# Fitting a minibinder to a DUF72 domain-containing protein

The surface covered by the binder lay on a DUF72 domain-containing protein from Pseudomonadota, where a helix bearing proline, tryptophan and leucine ran beside a largely polar loop. The binder was an 89-residue miniprotein that met this surface with strands and loops.

Target sequence: MRRPLRIGARGWRYKTWEGTFYDADLPPEWQLSWYANHLRTVLIPADGPHRMDPDQVRSWVEDTDPEFRFIAEIDQARLHPDNSAETLPSLEALVAAFDGQLDALVFDVKDTPPAGWLFLEVLRSALPDIPVCLEGLPAHELPQGFGGCWCAGEDFSSADSPYTIVYQSEGDLAAVRTLIETMQETSIEAGAIIFTDPDRAFDHAAKARTIADLLDA

Starting binder: SASDLSSDAVVVYIIDEDDNVTGKLWDEDDNLIGEEDDGDGIFEVDDDTVTVDITEENDETNIWEVELTITDEDGESKTVDAKALVFRR

Structure prediction before any mutation:
Amino acid sequence: MRRPLRIGARGWRYKTWEGTFYDADLPPEWQLSWYANHLRTVLIPADGPHRMDPDQVRSWVEDTDPEFRFIAEIDQARLHPDNSAETLPSLEALVAAFDGQLDALVFDVKDTPPAGWLFLEVLRSALPDIPVCLEGLPAHELPQGFGGCWCAGEDFSSADSPYTIVYQSEGDLAAVRTLIETMQETSIEAGAIIFTDPDRAFDHAAKARTIADLLDA
Amino acid sequence: SASDLSSDAVVVYIIDEDDNVTGKLWDEDDNLIGEEDDGDGIFEVDDDTVTVDITEENDETNIWEVELTITDEDGESKTVDAKALVFRR
């Protein structure tokens, strides 16, 4: 892998993190800033507590620093043919609002009809500097030019993916080390490990960063 | 019937590791109306035949330009420009 491995959690707003990762008295509006001082990447889930719009994105950018990186999961309903003309300008505005801090977009393509696939090609062409990553496909089905999203237990090493996102639910040392080594060995140009345990992802990500640094990942 | 196909029709080709081609023809309403496994671009749709001719390949996208020739049971033909999605597995 030619670029530093991105490591973070799926979302930053969990009740169980109050009194552990976040000080018990930390105001909720300061949580992203606190997160960004400890972890350098976050995946914004499509089903999170806030709808993603340019004003919200600008607020998130303001709460972080220029080296912090977002990955944005986009609601698959935006792939619907009736919405495609509205969807492209709104996604372009969203990307602009990230002000260079967006690493990738993620779309769940399970059951996507041909019209949705045509839209994804238009989107990829319109946003050549932003990897468009696809969730819901096995690695051998990844179309040319798209990045991939997989769970740690899947065989993603064979994919020709310009940006690989791996979801990890396990935080034990052996599992995390194995995943980091796998990502180093696959000749991936860029990638991210996103920890998904709703109680421990902050701790898993912090430990993973330490291991990745020791492995020069 | 294939006589109502428009430029919003889409052909989806899957090319496997051994260069075997399967094709699926979709109409503008996202209905699958034809399939072929020979890679010859010929779809039987009810009493009509739809022949796919690739008019422009594009190595930078998964979209190629095609021309569909729809021939009815009487041998009368018309053409429609459309898109193909081409996926290599």
């Amino acid at each position: 892998m030619r670029r530093p491995l991105r490591i973070g959690a799926r979302g930053w707003r969990y009740k169980t993190w109050e009194g552990t990762f976040y000080d018990a008295d930390l105001p909720p509006e300061w949580q992203l800033s606190w997160y960004a001082n400890h972890l350098r990447t976050v995946l914004i889930p499509a089903d999170g507590p806030h709808r993603m719009d340019p004003d919200q994105v600008r607020s998130w950018v303001e709460d972080t620093d220029p080296e912090f990186r977002f990955i944005a999961e986009i609601d698959q309903a935006r792939l619907h043919p009736d919405n495609s003309a509205e969807t492209l300008p709104s996604l372009e505005a969203l990307v602009a609002a990230f002000d260079g801090q967006l690493d990738a977009l993620v779309f769940d393509v399970k059951d996507t009809p041909p019209a949705g696939w045509l839209f994804l090609e238009v989107l990829r062409s319109a946003l050549p500097d932003i990897p468009v990553c696809l969730e819901g496909l096995p690695a051998h089905e990844l179309p040319q030019g798209f990045g991939g999203c997989w769970c740690a237990g899947e065989d993603f090493s064979s994919a020709d993916s310009p940006y690989t996102i791996v979801y990890q639910s396990e935080g034990d040392l052996a599992a995390v080390r194995t995943l980091i080594e796998t990502m180093q060995e696959t000749s991936i140009e860029a990638g991210a490990i996103i920890f998904t345990d709703p109680d421990r992802a902050f701790d898993h990500a912090a430990k993973a960063r330490t291991i990745a640094d020791l492995l020069d990942a | 019937s294939a006589s109502d196909l428009s430029s919003d029709a889409v052909v989806v080709y899957i090319i496997d590791e051994d260069d075997n081609v399967t094709g699926k023809l979709w109409d503008e309403d996202d209905n699958l109306i034809g399939e072929e496994d020979d890679g010859d671009g010929i779809f039987e749709v009810d009493d009509d035949t739809v022949t796919v001719d690739i008019t422009e390949e594009n190595d930078e996208t998964n979209i190629w330009e095609v021309e569909l020739t729809i021939t009815d049971e009487d041998g009368e033909s018309k053409t429609v420009d459309a898109k193909a999605l081409v996926f290599r597995r």

At the start, binder Val10, Val12 and Trp26 gathered around target Pro114, while binder Ile63, Leu85 and Phe87 together covered target Trp117, Leu118 and Pro143. Binder loops added polar contacts with target Glu121, Arg124, Glu141 and Gln144.

All structures and binding outcomes here were computed, and none was measured. Each variant was made from the best design so far, the incumbent, and compared with it. Swaps always refer to the binder.

## 1. V10L/R88H/R89H

In the binder, Val10 rested on target Pro114, Arg88 grazed target His140, and Arg89 formed a salt bridge with target Glu141. Swapping all three was predicted to be severely damaging. No reliable bound arrangement emerged, so contacts could not show which swap was responsible.

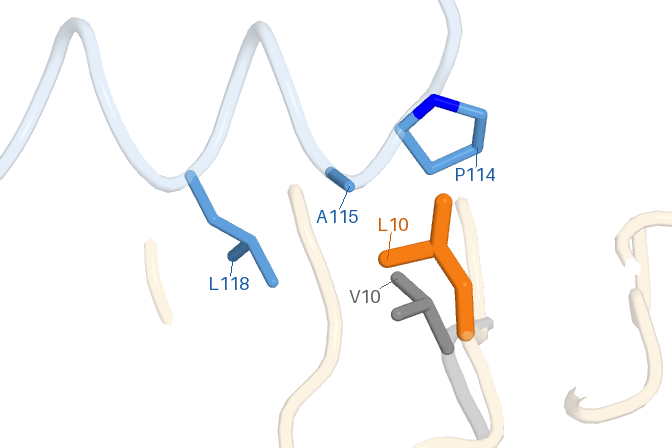
V10L laid onto the earlier pose near target Pro114, Ala115 and Leu118, with the old side chain gray, the new one orange and target residues blue. These views use one predicted model apiece and draw its polar contacts as dashes; the discussion ignores those that don't recur across predictions.

## 2. V10L/R88H

This variant changed binder Val10, on target Pro114, and binder Arg88, near target His140, while keeping Arg89. Computed binding went down sharply, again without a dependable pose. Loss of the salt-bridging arginine was therefore not needed for such a drop.

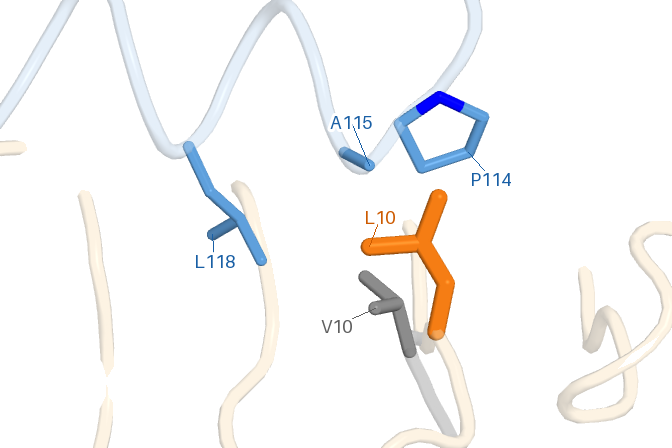
V10L superimposed on the earlier pose, beside target Pro114, Ala115 and Leu118.

## 3. L85A/F87V

Binder Leu85 lay against target Pro114, Trp117 and Leu118, and binder Phe87 against target Trp117 and Pro143. With both shortened, the variant was predicted to bind far more weakly and could not be placed with confidence. The smaller side chains probably left the central hydrophobic patch poorly covered, though their effects were not separated.

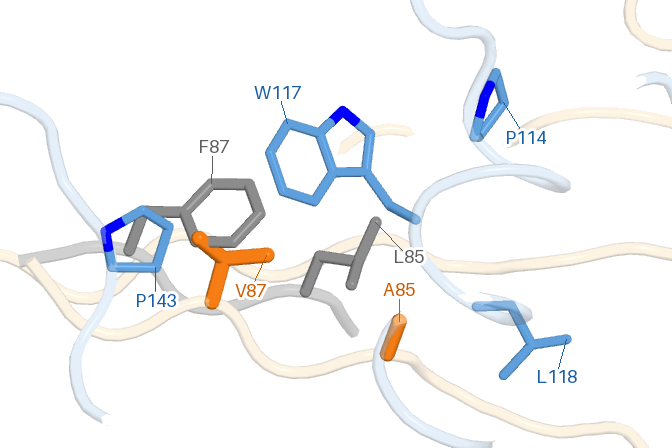
L85A/F87V with target Pro114, Trp117, Leu118 and Pro143.

## 4. R88H/R89H

Only the binder's terminal arginines changed here: Arg88, which brushed target His140, and Arg89, which paired with target Glu141. Predicted affinity increased, and this variant became the incumbent.

Binder His88 still brushed target His140, and binder His89 lay against target Glu141 without the salt bridge. These contacts did not explain the gain. Variant 1 differed from this one only by V10L, which identified that swap as damaging in this setting.

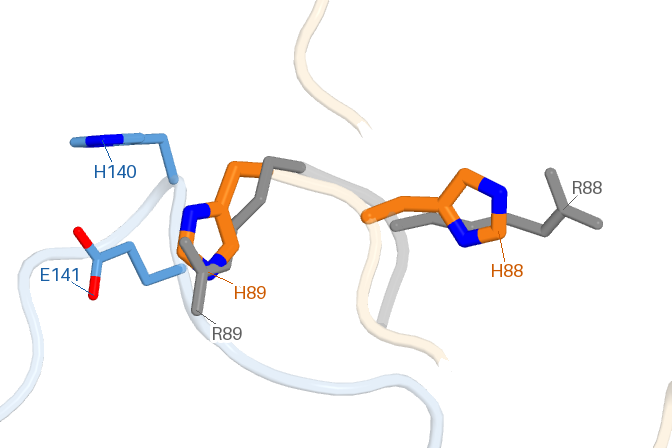
R88H/R89H beside target His140 and Glu141.

## 5. D30M/T61S/F87Q

Binder Asp30 touched target Pro113, binder Thr61 skimmed target Glu121, Arg124 and Gln144, and binder Phe87 covered target Trp117 and Pro143. The swaps were expected to reduce affinity greatly and were discarded.

Binder Met30 reached target Pro81 as well as Pro113, but Ser61 made no lasting contact, and Gln87 kept only target Pro143. Hydrogen bonds from binder Asp59 and Asn62 to target Gln144 also disappeared, although binder His88 gained one. Taking the aromatic ring away from target Trp117 was a plausible, unproven cause.

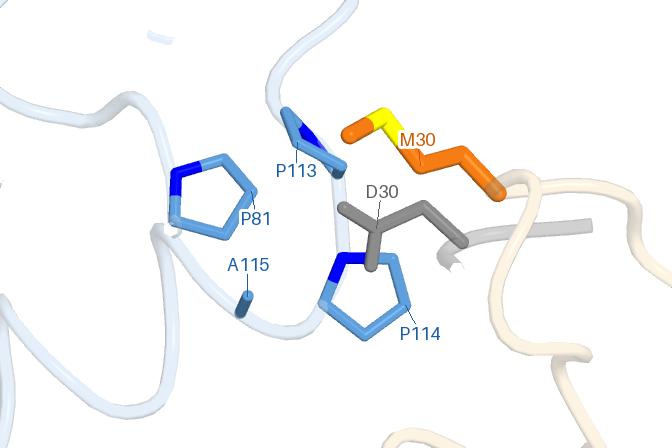
D30M with target Pro81, Pro113, Pro114 and Ala115.

## 6. V10L/I63L

Binder Val10 sat on target Pro114, and binder Ile63 on target Leu118 and Glu121. Leucine at both positions was predicted to be tolerated, with little change in binding, and the incumbent stayed.

Binder Leu10 retained target Pro114, which binder Val12 and Leu85 no longer touched, while binder Leu63 kept only target Leu118. This sequence was variant 1 plus I63L, so I63L evidently offset the harm of V10L. Moving the side-chain branch farther from the backbone may have let the binder settle in a way that accommodated Leu10.

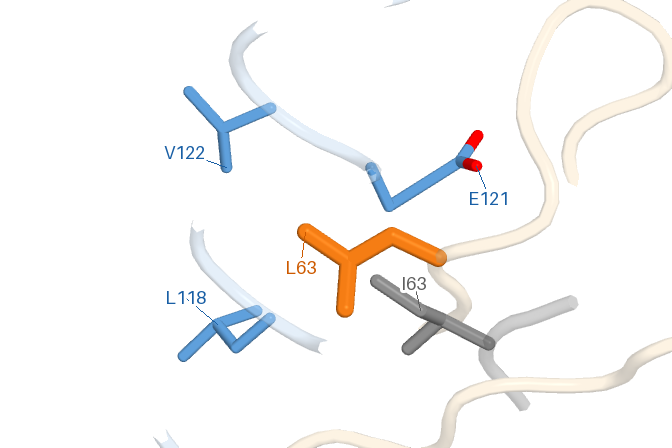
I63L near target Leu118, Glu121 and Val122.

## 7. W26F/T61N/H89R

In the incumbent, Trp26 met target Pro114, Thr61 lay at the fringe of target Glu121, Arg124 and Gln144, and His89 leaned on target Glu141. Predicted affinity decreased steeply, and no trustworthy complex was obtained. A smaller ring at binder position 26 might have weakened the packing around target Pro114, but either loop swap could have contributed.

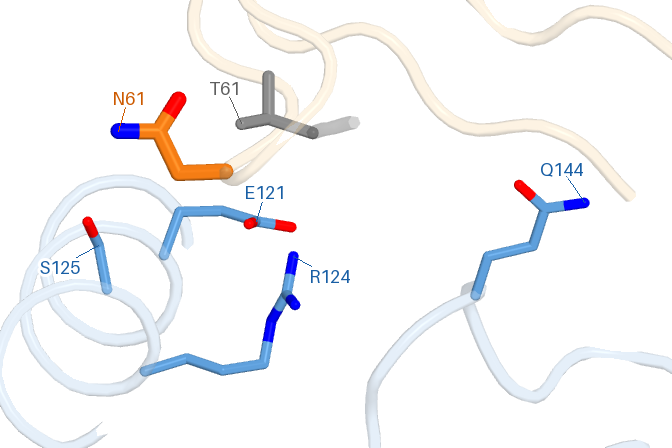
T61N with target Glu121, Arg124, Ser125 and Gln144.

## 8. I63T/F87K/H89S

Binder Ile63 contacted target Leu118 and Glu121, Phe87 contacted target Trp117 and Pro143, and His89 contacted target Glu141. Their joint replacement was predicted to be highly damaging and left the pose uncertain. Threonine and lysine probably suited the hydrophobic patch poorly, since burying a hydroxyl or a charge is costly without a partner.

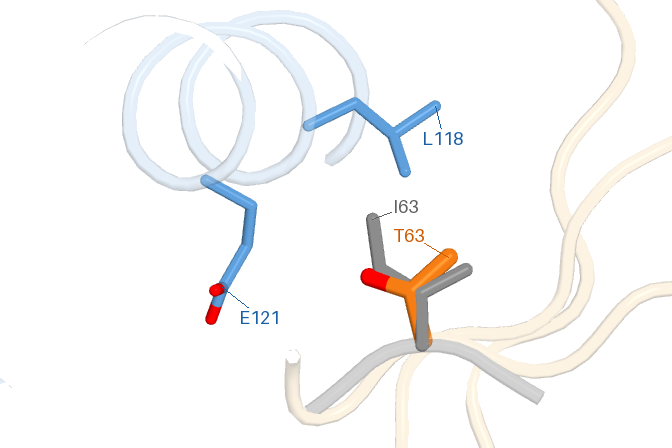
I63T beside target Leu118 and Glu121.

## 9. L85I/H89Y

Binder Leu85 spanned target Pro114, Trp117 and Leu118, while binder His89 adjoined target Glu141. The variant was predicted to bind much more weakly, with no well-defined placement. Isoleucine matches leucine in size but branches closer to the backbone, which may have spoiled the fit. The bulkier terminal tyrosine was another possible cause.

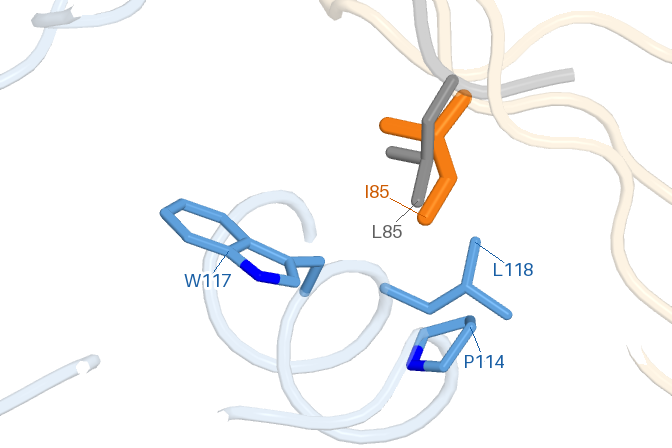
L85I with target Pro114, Trp117 and Leu118.

## 10. T61D/H89R

Binder Thr61 made only glancing contact with target Glu121, Arg124 and Gln144, and binder His89 rested on target Glu141. Computed binding went far down, leaving variant 4 as the incumbent. There was no credible pose to inspect. Aspartate might have been repelled by target Glu121, but its effect could not be separated from that of the restored arginine.

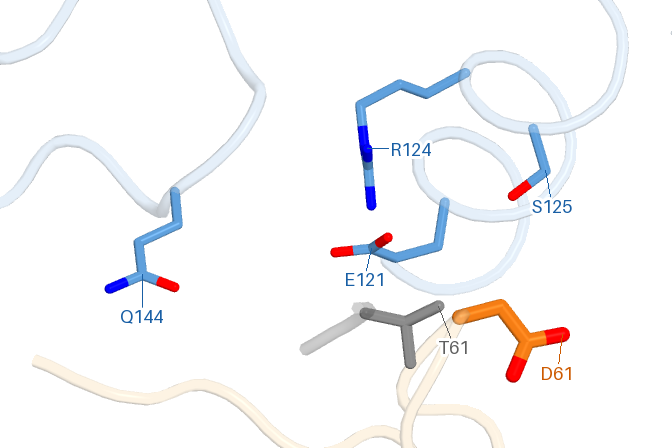
T61D near target Glu121, Arg124, Ser125 and Gln144.

## 11. V10L/E60L/I63L

Binder Val10 touched target Pro114, Glu60 scarcely reached target Arg124 and Gln144, and Ile63 lay on target Leu118 and Glu121. The three leucines were predicted to be advantageous and were carried forward in a new incumbent.

Binder Leu10 met target Pro114, Leu63 met target Leu118, and Leu60 only grazed target Arg124. Binder Asp30 shifted from target Pro113 to Pro114 and gained a hydrogen bond to the backbone of target Ala115. Only E60L distinguished this design from variant 6, so it accounted for the gain in this background. Its own contacts offered little explanation, but removing a negative charge may have altered how the loop sat.

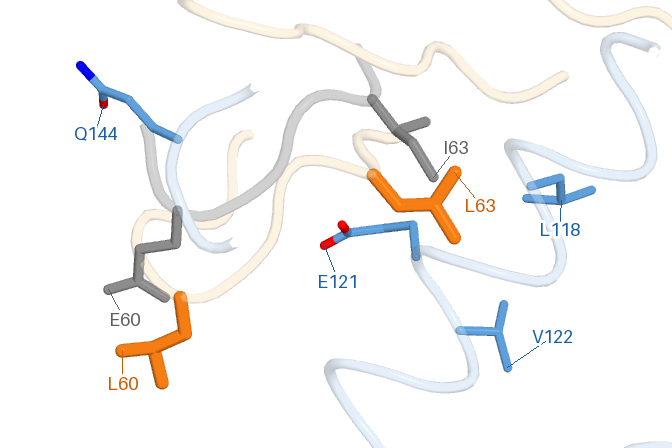
I63L and E60L with target Leu118, Glu121, Val122 and Gln144.

## 12. T55V/F87Y/H89R

Binder Thr55 had no persistent target contact, Phe87 covered target Trp117 and Pro143, and His89 now hydrogen-bonded to the backbone of target Glu141. This combination was expected to reduce affinity substantially.

Binder Tyr87 kept the ring contacts and added a hydrogen bond to target Glu121, while Arg89 restored the salt bridge to target Glu141. However, backbone hydrogen bonds from binder Asn62 to target Glu121 and from binder His88 to target Gln144 were lost. The new side-chain interactions apparently failed to compensate for a poorer backbone fit.

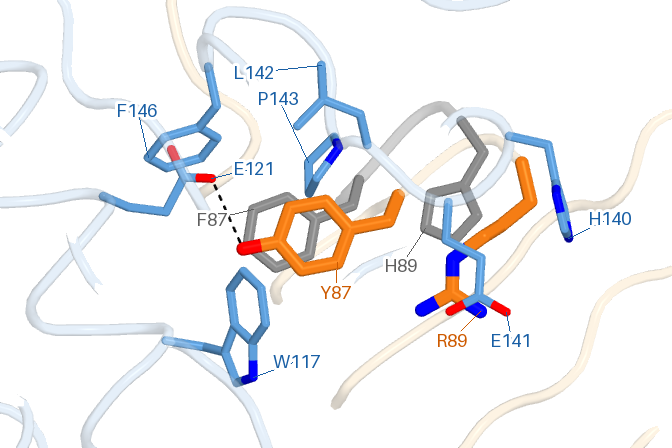
F87Y/H89R with target residues including Trp117, Glu121, Glu141 and Pro143.

## 13. D30Y/H89S

Binder Asp30 and His89 hydrogen-bonded to the target backbone at Ala115 and Glu141, respectively. Replacing them caused a large decrease in predicted affinity.

Binder Tyr30 lay against target Pro114 and Ala115, and Ser89 against target Glu141, but neither kept its predecessor's hydrogen bond. Those losses may have outweighed new bonds from binder Thr61 to target Glu121 and Ser125.

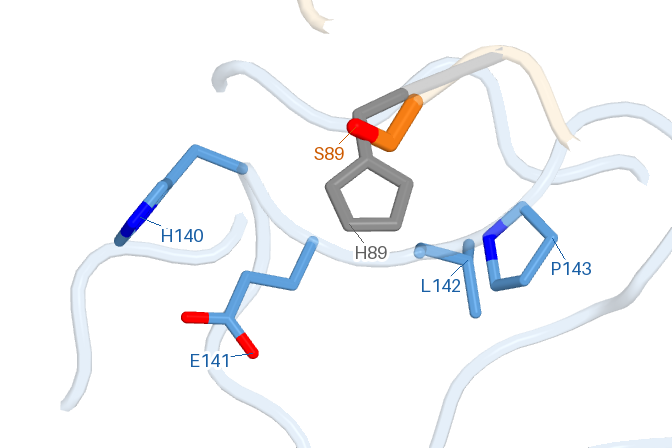
H89S beside target His140, Glu141, Leu142 and Pro143.

## 14. L10F/D30H/H89N

Binder Leu10 and Asp30 both touched target Pro114, while Asp30 and His89 bonded to the backbone of target Ala115 and Glu141. The swaps were predicted to be strongly damaging, and no convincing complex formed. Two new rings might have crowded target Pro114, although there were no contacts to confirm this.

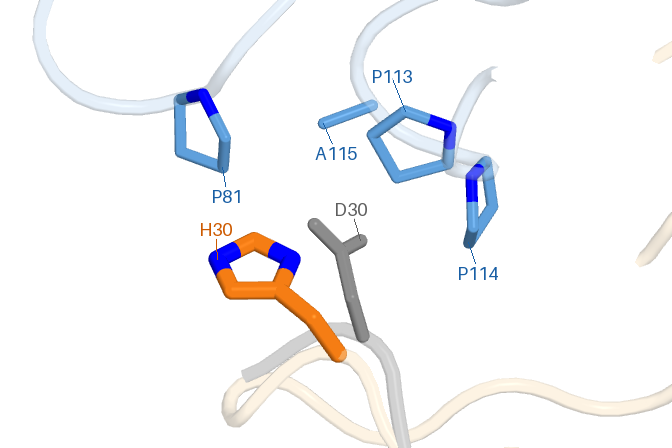
D30H laid onto the earlier pose, near target Pro81, Pro113, Pro114 and Ala115.

## 15. D30N/F87Y/H88R

Binder Asp30 engaged target Pro114 and Ala115, Phe87 lay on target Trp117 and Pro143, and His88 paired backbone to backbone with target Gln144. Computed binding went down by a wide margin.

Binder Tyr87 again bonded to target Glu121, but Asn30 and Arg88 made only faint contacts, and binder His89 lost its bond to target Glu141. As in variant 12, tyrosine's added hydrogen bond came alongside lost backbone bonds, which probably mattered more.

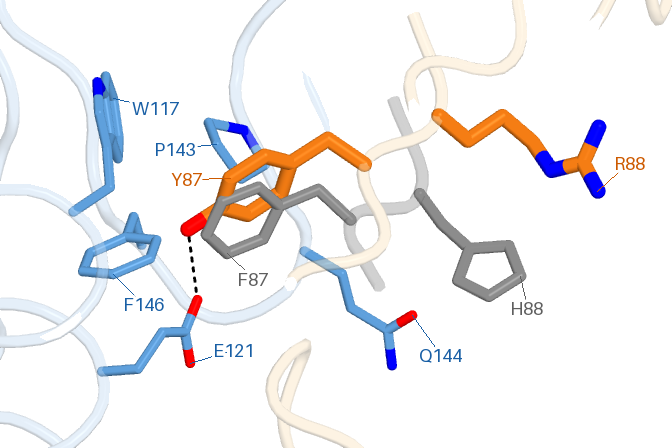
F87Y/H88R with target Trp117, Glu121, Pro143, Gln144 and Phe146.

## 16. T61E/H89N

Binder Thr61 skirted target Glu121, Arg124 and Ser125, and binder His89 bonded to the backbone of target Glu141. The variant was predicted to bind more weakly and was not kept.

Binder Glu61 remained peripheral, while Asn89 touched target Glu141 without the hydrogen bond. Either that loss or the added negative charge near target Glu121 could have explained the decline.

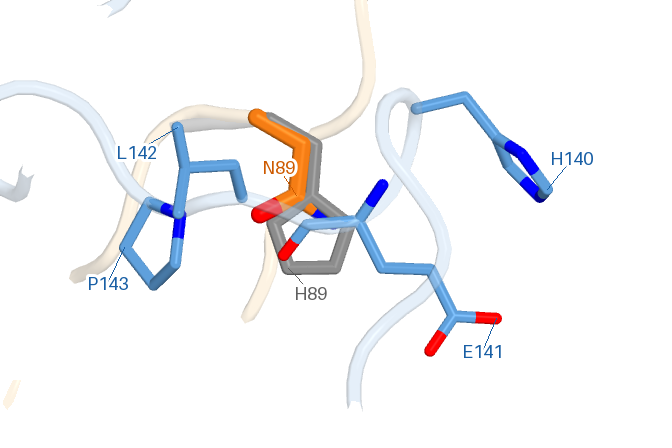
H89N near target His140, Glu141, Leu142 and Pro143.

## 17. L10M/L63H

Binder Leu10 rested on target Pro114, and binder Leu63 on target Leu118. With both swapped, predicted affinity decreased greatly.

The modelled binder moved to another surface, placing its Met10 against target Leu173, Lys207 and Ile211 and its His63 against target Ala174. A polar histidine may have been a poor partner for target Leu118, making the original site less favorable, but neither swap was tested alone.

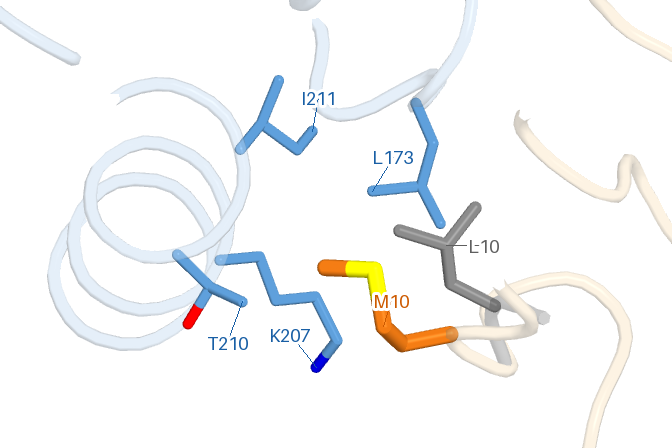
L10M with the old binder laid onto the new pose, near target Leu173, Lys207, Thr210 and Ile211.

## What this target wants from a binder

The best design was variant 11, which carried V10L/E60L/I63L/R88H/R89H. Its interface was modelled with confidence, and it was predicted to bind far more tightly than the starting design.

Final binder: SASDLSSDALVVYIIDEDDNVTGKLWDEDDNLIGEEDDGDGIFEVDDDTVTVDITEENDLTNLWEVELTITDEDGESKTVDAKALVFHH

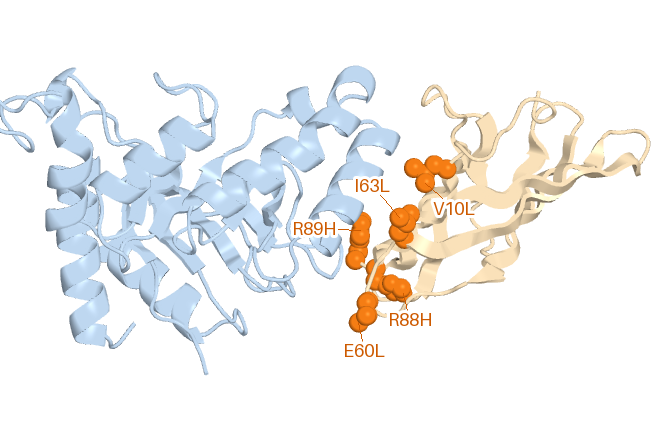
The final complex, with the target pale blue, the binder pale orange and side chains that differ from the start as orange spheres.

The predictions favored a closely fitted hydrophobic center: binder Leu10 and Trp26 on target Pro114, binder Leu63 and Leu85 on target Leu118, and binder Leu85 and Phe87 on target Trp117, with the phenyl ring also reaching target Pro143. These positions were interdependent, as Leu10 was accommodated only alongside Leu63.

Around that center, the predictions favored hydrogen bonds to the target backbone. Binder Asp30 bonded to target Ala115, binder Asn62 and His88 to target Gln144, and binder His89 to target Glu141. Asn62 also held target Glu121. The binder's terminal histidine pair was preferred over two arginines, and leucine over glutamate at its position 60, despite little direct contact there.

The predictions disfavored variants that made binder positions 63 or 87 more polar, shrank or reshaped Trp26, Leu85 or Phe87, or replaced Asp30, Thr61 or the terminal histidines. Those swaps came in combinations, so their individual costs remained uncertain. An added salt bridge or side-chain hydrogen bond was not enough to raise predicted affinity when existing backbone bonds were lost.